The target is the bifunctional protein HldE from Gammaproteobacteria, possibly just one domain of it.

Target sequence: MMMQYSPKFNNAKVLVLGDVMLDRYWFGATNRISPEAPVPVVKVQDIEERAGGAANVAMNIASLGVPVTLHGLIGDDDAGRALDKLLNSHQIQNHCVVINSHPTITKLRILSRHQQLLRLDFEEGFHNVDSTALLAKLSQEITAYGALILSDYGKGTLESVQQMIQIARNAKVRC

Starting minibinder sequence: RIKIRVSDNIVILVMKNKDDDDDDDEATRAAIKALLSLLDDDNGPSPEEIAKKIMEKFSDFGDVVIKIAQ

This is the structural model for those sequences.
């Protein structure tokens, strides 16, 4: 059978570079108030995790059947390892650079009875982090891709965005 | 807040979001589909047609140069 309507998405490879985040959702019941202060106590019953920021962009590309690699900065922490597992389980190549001195950007949502009670943001971010490893990795890998997506949430990974654009342009000229 | 820059034989898409915004999967998929249409080397629209469509939807684009990646 001739496949004249097949999209070409499977022939393209996409590189996503940007602010990588983990979205966490903790679901629980609020049954009592702490005797020490008038604050709710949440008994956590379920946990869900989603890729956020640039990682969410990569997830959307993968859902379209397109090979995708993710570049970005993550911490050496449980959140960074959770992201790695999540990305790999969806056939996304995780080529993020691990930064020992900064935590993975995480947004934690606490929910009870279908209502969000609060959100905790772990977002020191990666401002003023040395970009050398990130730029080197981009330079080494960019020629294998037909598209570069720069996903900017203002969390520091893309402080060198002009250099990243120039690296991508220069790599194609050399080819 | 979506900017597309194309130079030589690679498509570069810059996506800017506010730091407090939740992800919008529908808008993200739409932008990705438009971008990936530039990689279709059959009877798909030209890079100039894609750039025009994107500029019509996102009138605050500054410098849009669309070129099909190799």
């Amino acid at each position: 059978m001739m496949m004249q309507y097949s999209p070409k998405f499977n022939n393209a490879k996409v590189l996503v570079l940007g602010d990588v985040m983990l979205d966490r959702y903790w679901f629980g019941a609020t049954n009592r108030i702490s005797p020490e202060a008038p604050v709710p106590v949440v008994k956590v019953q379920d946990i869900e995790e989603r890729a956020g920021g640039a990682a969410n962009v990569a997830m959307n590309i993968a859902s379209l059947g397109v090979p995708v690699t993710l570049h970005g900065l993550i911490g050496d922490d449980d959140a960074g390892r959770a992201l790695d597992k999540l990305l790999n389980s969806h056939q996304i190549q995780n080529h993020c650079v691990v930064i020992n001195s900064h935590p993975t950007i995480t947004k934690l949502r606490i929910l009870s009875r279908h209502q969000q009670l609060l959100r905790l943001d772990f977002e020191e971010g990666f401002h003023n982090v040395d970009s050398t490893a990130l730029l080197a990795k981009l330079s080494q890998e960019i020629t294998a891709y037909g598209a570069l997506i720069l996903s900017d949430y203002g969390k520091g990974t893309l402080e060198s965005v002009q250099q990243m654009i120039q690296i991508a342009r220069n790599a194609k000229v050399r080819c | 807040r979506i900017k597309i820059r194309v130079s030589d034989n690679i498509v570069i898409l810059v996506m800017k979001n506010k730091d407090d915004d939740d992800d919008d999967d529908e808008a993200t998929r739409a932008a990705i589909k438009a971008l990936l249409s530039l990689l279709d080397d059959d009877n798909g629209p030209s890079p100039e047609e894609i750039a025009k469509k994107i500029m019509e939807k996102f009138s605050d684009f500054g410098d849009v140069v669309i070129k099909i990646a190799q």

Every structure and outcome here is a prediction, and none rests on a binding measurement.

Problem: Should a variant with methionine in place of the binder's Leu13 and arginine in place of its Lys16 be considered a predicted downgrade from the starting design?

Solution: No, an upgrade, and it becomes the current lead. The start has no reliable docking position. Now Met13, in the binder's first strand, makes backbone hydrogen bonds with target Leu148 and Leu150 and rests against Ile149, while Arg16 forms a salt bridge with target Asp152. Either change could be responsible.

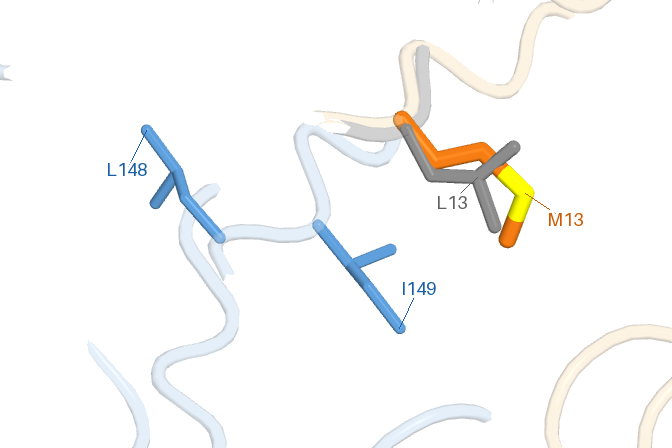
Methionine in place of Leu13 near target Leu148 and Ile149, with the old side chain gray, the new one orange and target residues blue. These views use one predicted model apiece and draw its polar contacts as dashes; a bond that most other predictions lack is treated as absent in the text.

Problem: Hypothetically, would glycine in place of Arg29 make modelled binding worse or better?

Solution: Worse, so Arg29 stays. From the binder's first helix, it hydrogen-bonds to target Asn60 and lies against Leu64. With glycine, the binder has no dependable pose, perhaps because glycine both removes those contacts and tends to destabilize helices.

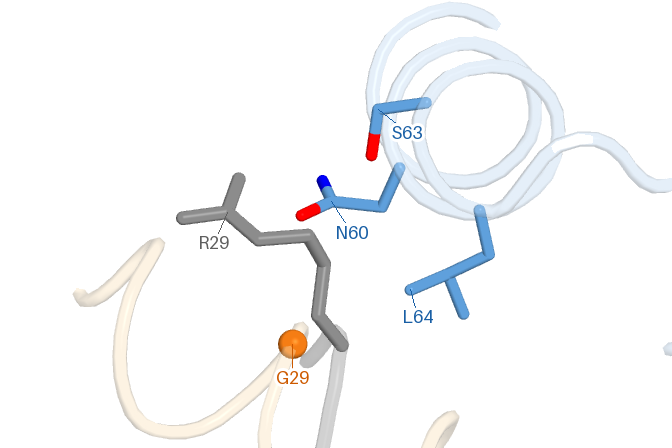
Glycine in place of Arg29, with target Asn60, Ser63 and Leu64.

Problem: Does histidine in place of Asn17 favour predicted binding or disfavour it?

Solution: It favours it, and is kept. This strand position already has a backbone bond to target Asp152 and touches Tyr153. Histidine retains both, adds hydrogen bonds to target Ser151 and Tyr153, and fits against all three residues. A ring that can both pack and hydrogen-bond seems suited to this polar patch.

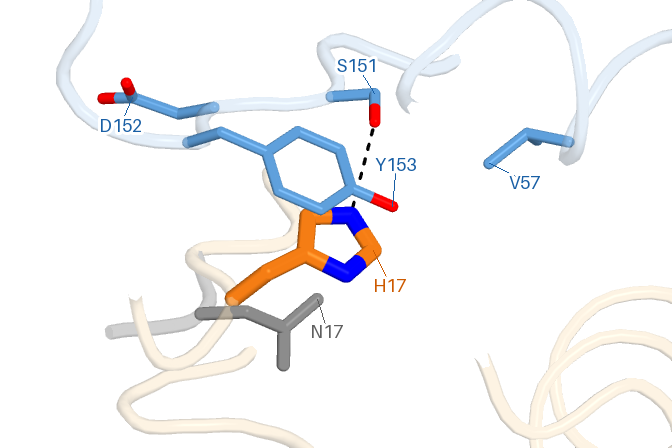
Histidine in place of Asn17, with target Val57, Ser151, Asp152 and Tyr153.

Problem: Estimate whether glutamate in place of Asp19 improves, impairs or maintains computed binding.

Solution: It likely impairs it, and is dropped. Asp19, in a loop, only grazes target Tyr153, and the longer glutamate finds no lasting partner. So small a contact loss hardly explains the result.

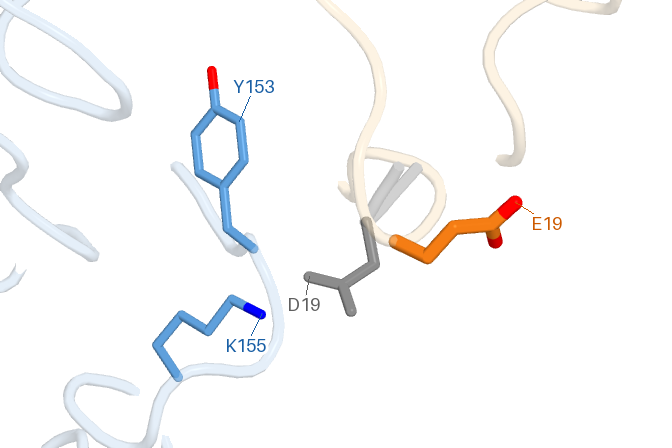
Glutamate in place of Asp19, with target Tyr153 and Lys155.

Problem: True or false: histidine in place of Ile12 would boost predicted affinity.

Solution: False; it goes down, and Ile12 stays. This strand residue nestles against target Leu148, Ile165 and Ala168. Histidine keeps the first two but loses Ala168, and its polar ring is probably a poor match for these oily neighbours.

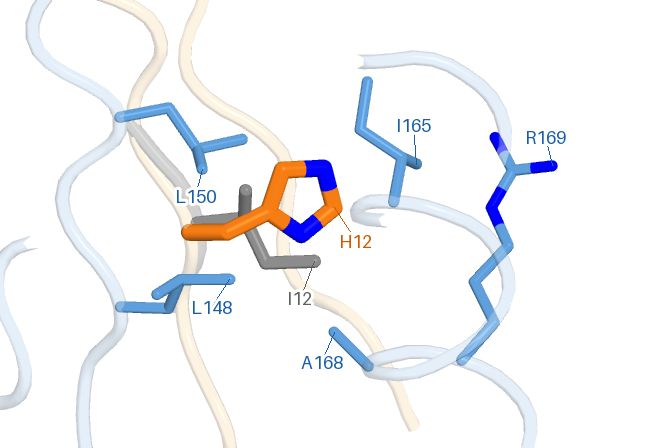
Histidine in place of Ile12, with target Leu148, Leu150, Ile165, Ala168 and Arg169.

Problem: With isoleucine in place of Met15 and glutamate in place of Asp19, is the binder expected to bind more or less avidly?

Solution: Much less avidly, it seems, and the pair is rejected. Ile15 preserves methionine's contacts with target Ile149, Leu150 and Asp152, and Glu19 gains a salt bridge to target Lys155. However, the binder's helix loses packing against target Asn60 and Leu64. Glu19 has already fared poorly alone, but the blame here cannot be divided.

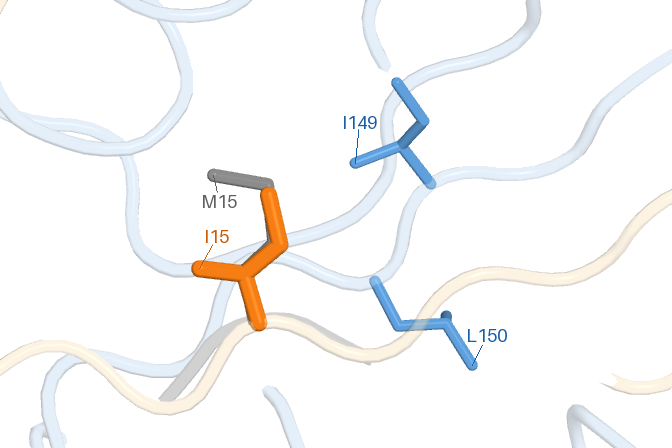
Isoleucine in place of Met15, with target Ile149 and Leu150.

Problem: Is a variant with arginine in place of Ile10 and valine in place of Ala69 a predicted downgrade from the current lead?

Solution: No, an upgrade, and both changes carry forward. Where the strand's Ile10 offers only packing, arginine hydrogen-bonds to the backbone of target Ile142, Tyr145, Ala168, Ala171 and Lys172. Its many hydrogen-bond donors plausibly suit a cluster of carbonyl oxygens. Val69, in the second strand, touches target Arg169 as alanine does. Neither change is tested alone.

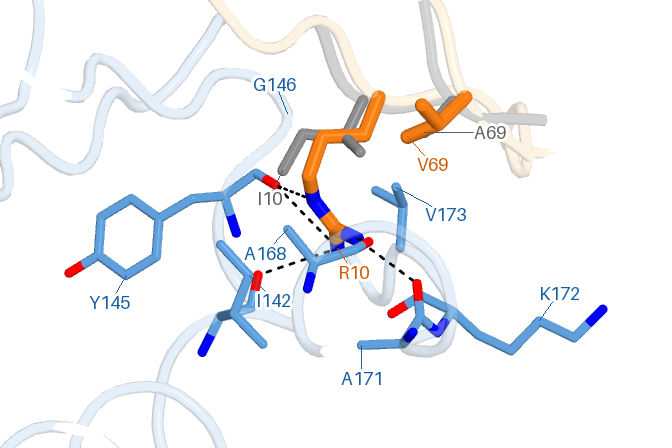
Arginine in place of Ile10 and valine in place of Ala69, with target Ile142, Tyr145, Gly146, Ala168 and Ala171 to Val173.

Problem: Would isoleucine in place of Val11 leave modelled binding worse or better?

Solution: Worse, so valine remains. The strand's backbone bonds to target Gly146 and Leu148 survive, but this residue loses contact with target Ala147, and binder Ile12 with target Leu148. The extra bulk may disturb how the strand sits.

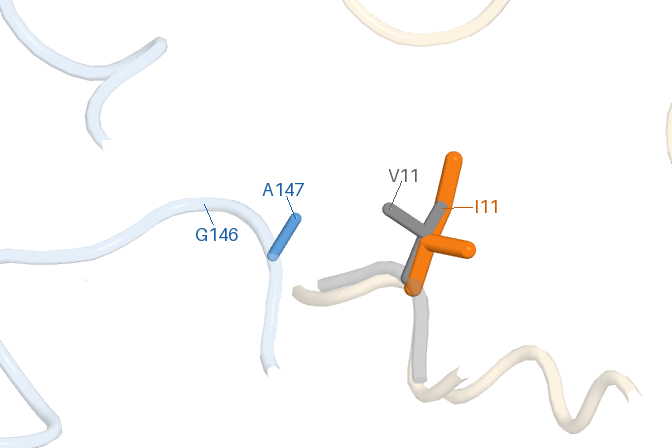
Isoleucine in place of Val11, with target Gly146 and Ala147.

Problem: Do glycine in place of Arg1, asparagine in place of Asp21 and proline in place of Ser59 together favour or disfavour predicted binding?

Solution: They favour it, and all join the current lead. All lie in loops, and only position 21 steadily meets the target. It trades a salt bridge with target Arg119 for a hydrogen bond and adds a backbone bond with target Arg109, which also gains a salt bridge from binder Asp22. That may help, though no single change can be credited.

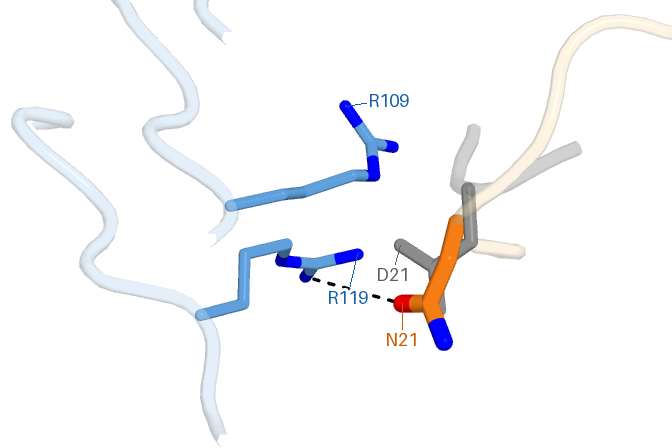
Asparagine in place of Asp21, with target Arg109 and Arg119.

Problem: Estimate whether isoleucine in place of Met15, by itself, improves, impairs or maintains computed binding.

Solution: It likely improves it, and is adopted. Both residues lean on target Ile149 and make backbone bonds with Leu150 and Asp152, so the contacts offer no explanation. Isoleucine's preference for strands may help. Its earlier setback comes with Glu19 and a different lead.

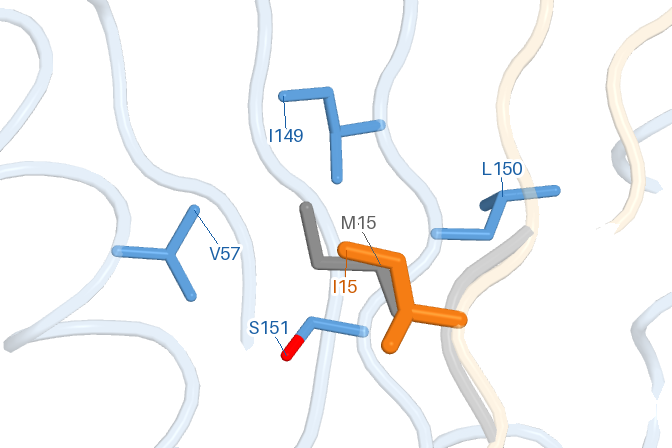
Isoleucine in place of Met15, with target Val57, Ile149, Leu150 and Ser151.

Problem: True or false: aspartate in place of Gly62 would raise predicted affinity.

Solution: False; it falls sharply, and glycine stays. Neither residue, in the second strand, has a steady hold on the target. Contacts shift elsewhere, with binder Asn21 losing its bond to target Arg109. The cause is unclear, though the binder's own fold may need glycine here.

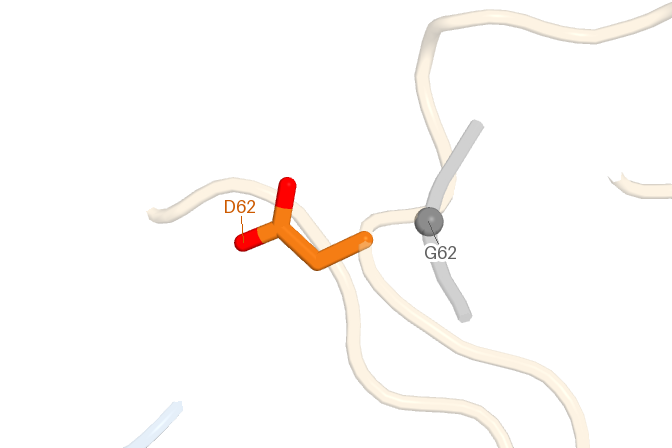
Aspartate in place of Gly62, with no target residue near enough to show.

Problem: Given glutamate in place of Arg5, isoleucine in place of Val11 and glutamate in place of Asp19, is more or less avid binding expected?

Solution: Far less avid, and none is kept. The loop's Glu5 gains a salt bridge to target Arg169, and Ile11 reaches target Phe9. Glu19 pairs with target Lys155 but nears the like-charged Glu123. The pose moves, and binder Asp20 loses its own bridge to Lys155. New salt bridges apparently cannot rescue a variant containing two changes that each fare poorly alone.

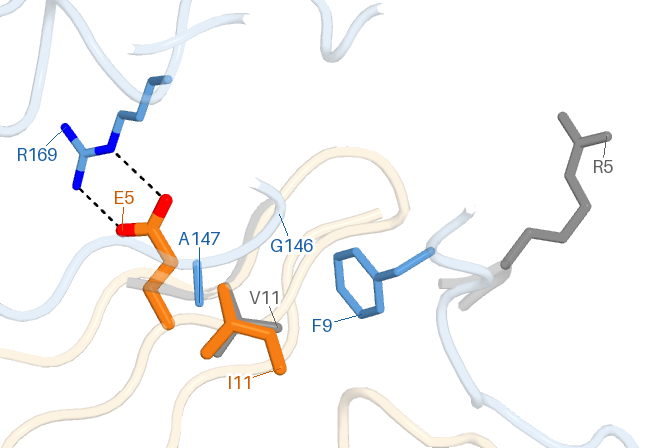
Isoleucine in place of Val11 and glutamate in place of Arg5, with target Phe9, Gly146, Ala147 and Arg169.

Problem: Should proline in place of Asp8 count as a predicted downgrade?

Solution: No, essentially a lateral move, and the current lead stands. This loop position gains a contact with target Val173, but binder Arg10 loses its bond to target Lys172, and binder Asp23 its bond to target Tyr153. These effects may cancel.

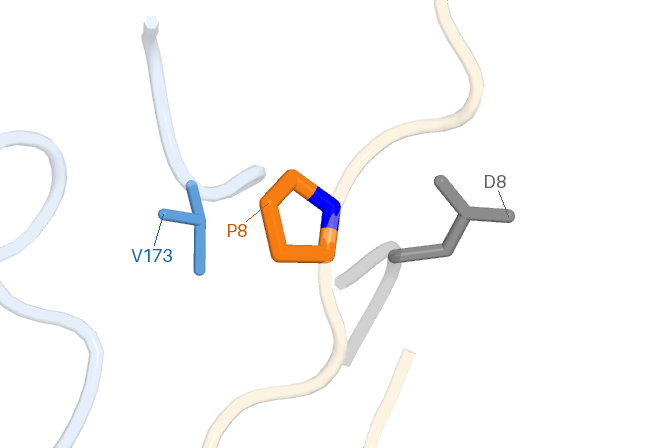
Proline in place of Asp8, with target Val173.

Problem: Hypothetically, would threonine in place of Ser7 and isoleucine in place of Ser37 make modelled binding worse or better?

Solution: Much worse, so both serines stay. Loop position 7 loses its backbone hydrogen bond with target Asn11, while the helix's Ile37 newly touches target Tyr5. Binder Asp20 also loses contacts with target Lys107 and Lys155. Either change might be the cause.

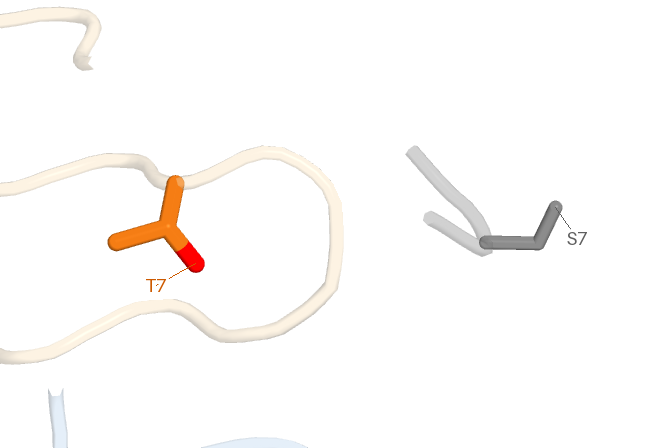
Threonine in place of Ser7, with the old binder overlaid on the new pose and no target residue near enough to show.

Problem: Does leucine in place of Val14 favour predicted binding or disfavour it?

Solution: Neither, it seems, and valine is retained. Both rest on target Leu150, so this strand position appears to accept either hydrophobic side chain.

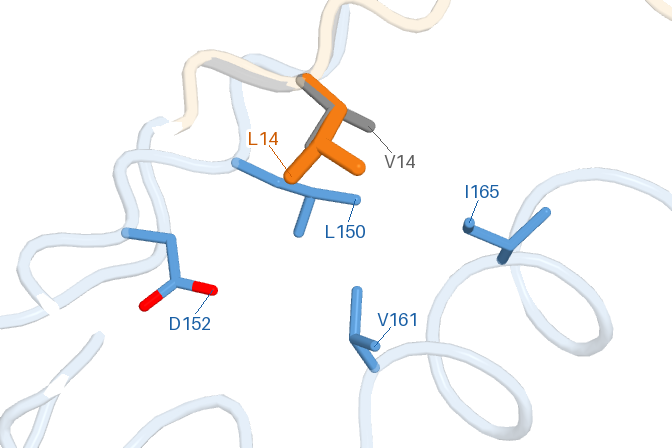
Leucine in place of Val14, with target Leu150, Asp152, Val161 and Ile165.

The best design, predicted to bind far better than the start, is: GIKIRVSDNRVIMVIRHKDDNDDDDEATRAAIKALLSLLDDDNGPSPEEIAKKIMEKFPDFGDVVIKIVQ

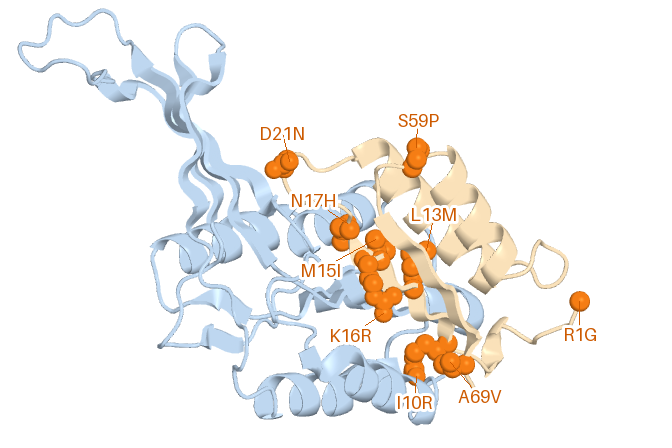
The final complex, with the target pale blue, the binder pale orange and the changed side chains as orange spheres.

The predictions favour a binder strand paired with target Gly146 to Asp152 through the backbone of positions 11, 13, 15 and 17. Along it, they prefer hydrophobic side chains at 11 to 15, flanked by arginine at 10 for the target's backbone and histidine at 17 for target Ser151 and Tyr153. An acidic, polar loop at 20 to 22 meets target Lys107, Arg109, Arg119 and Lys155. The binder's helix covers target Asn60 and Leu64, using Arg29 and the hydrophobic Ile32.

The same predictions argue against isoleucine at binder position 11, histidine at 12, glutamate at 19, glycine at 29 and aspartate at 62, and against trusting a new salt bridge that comes with lost contacts elsewhere.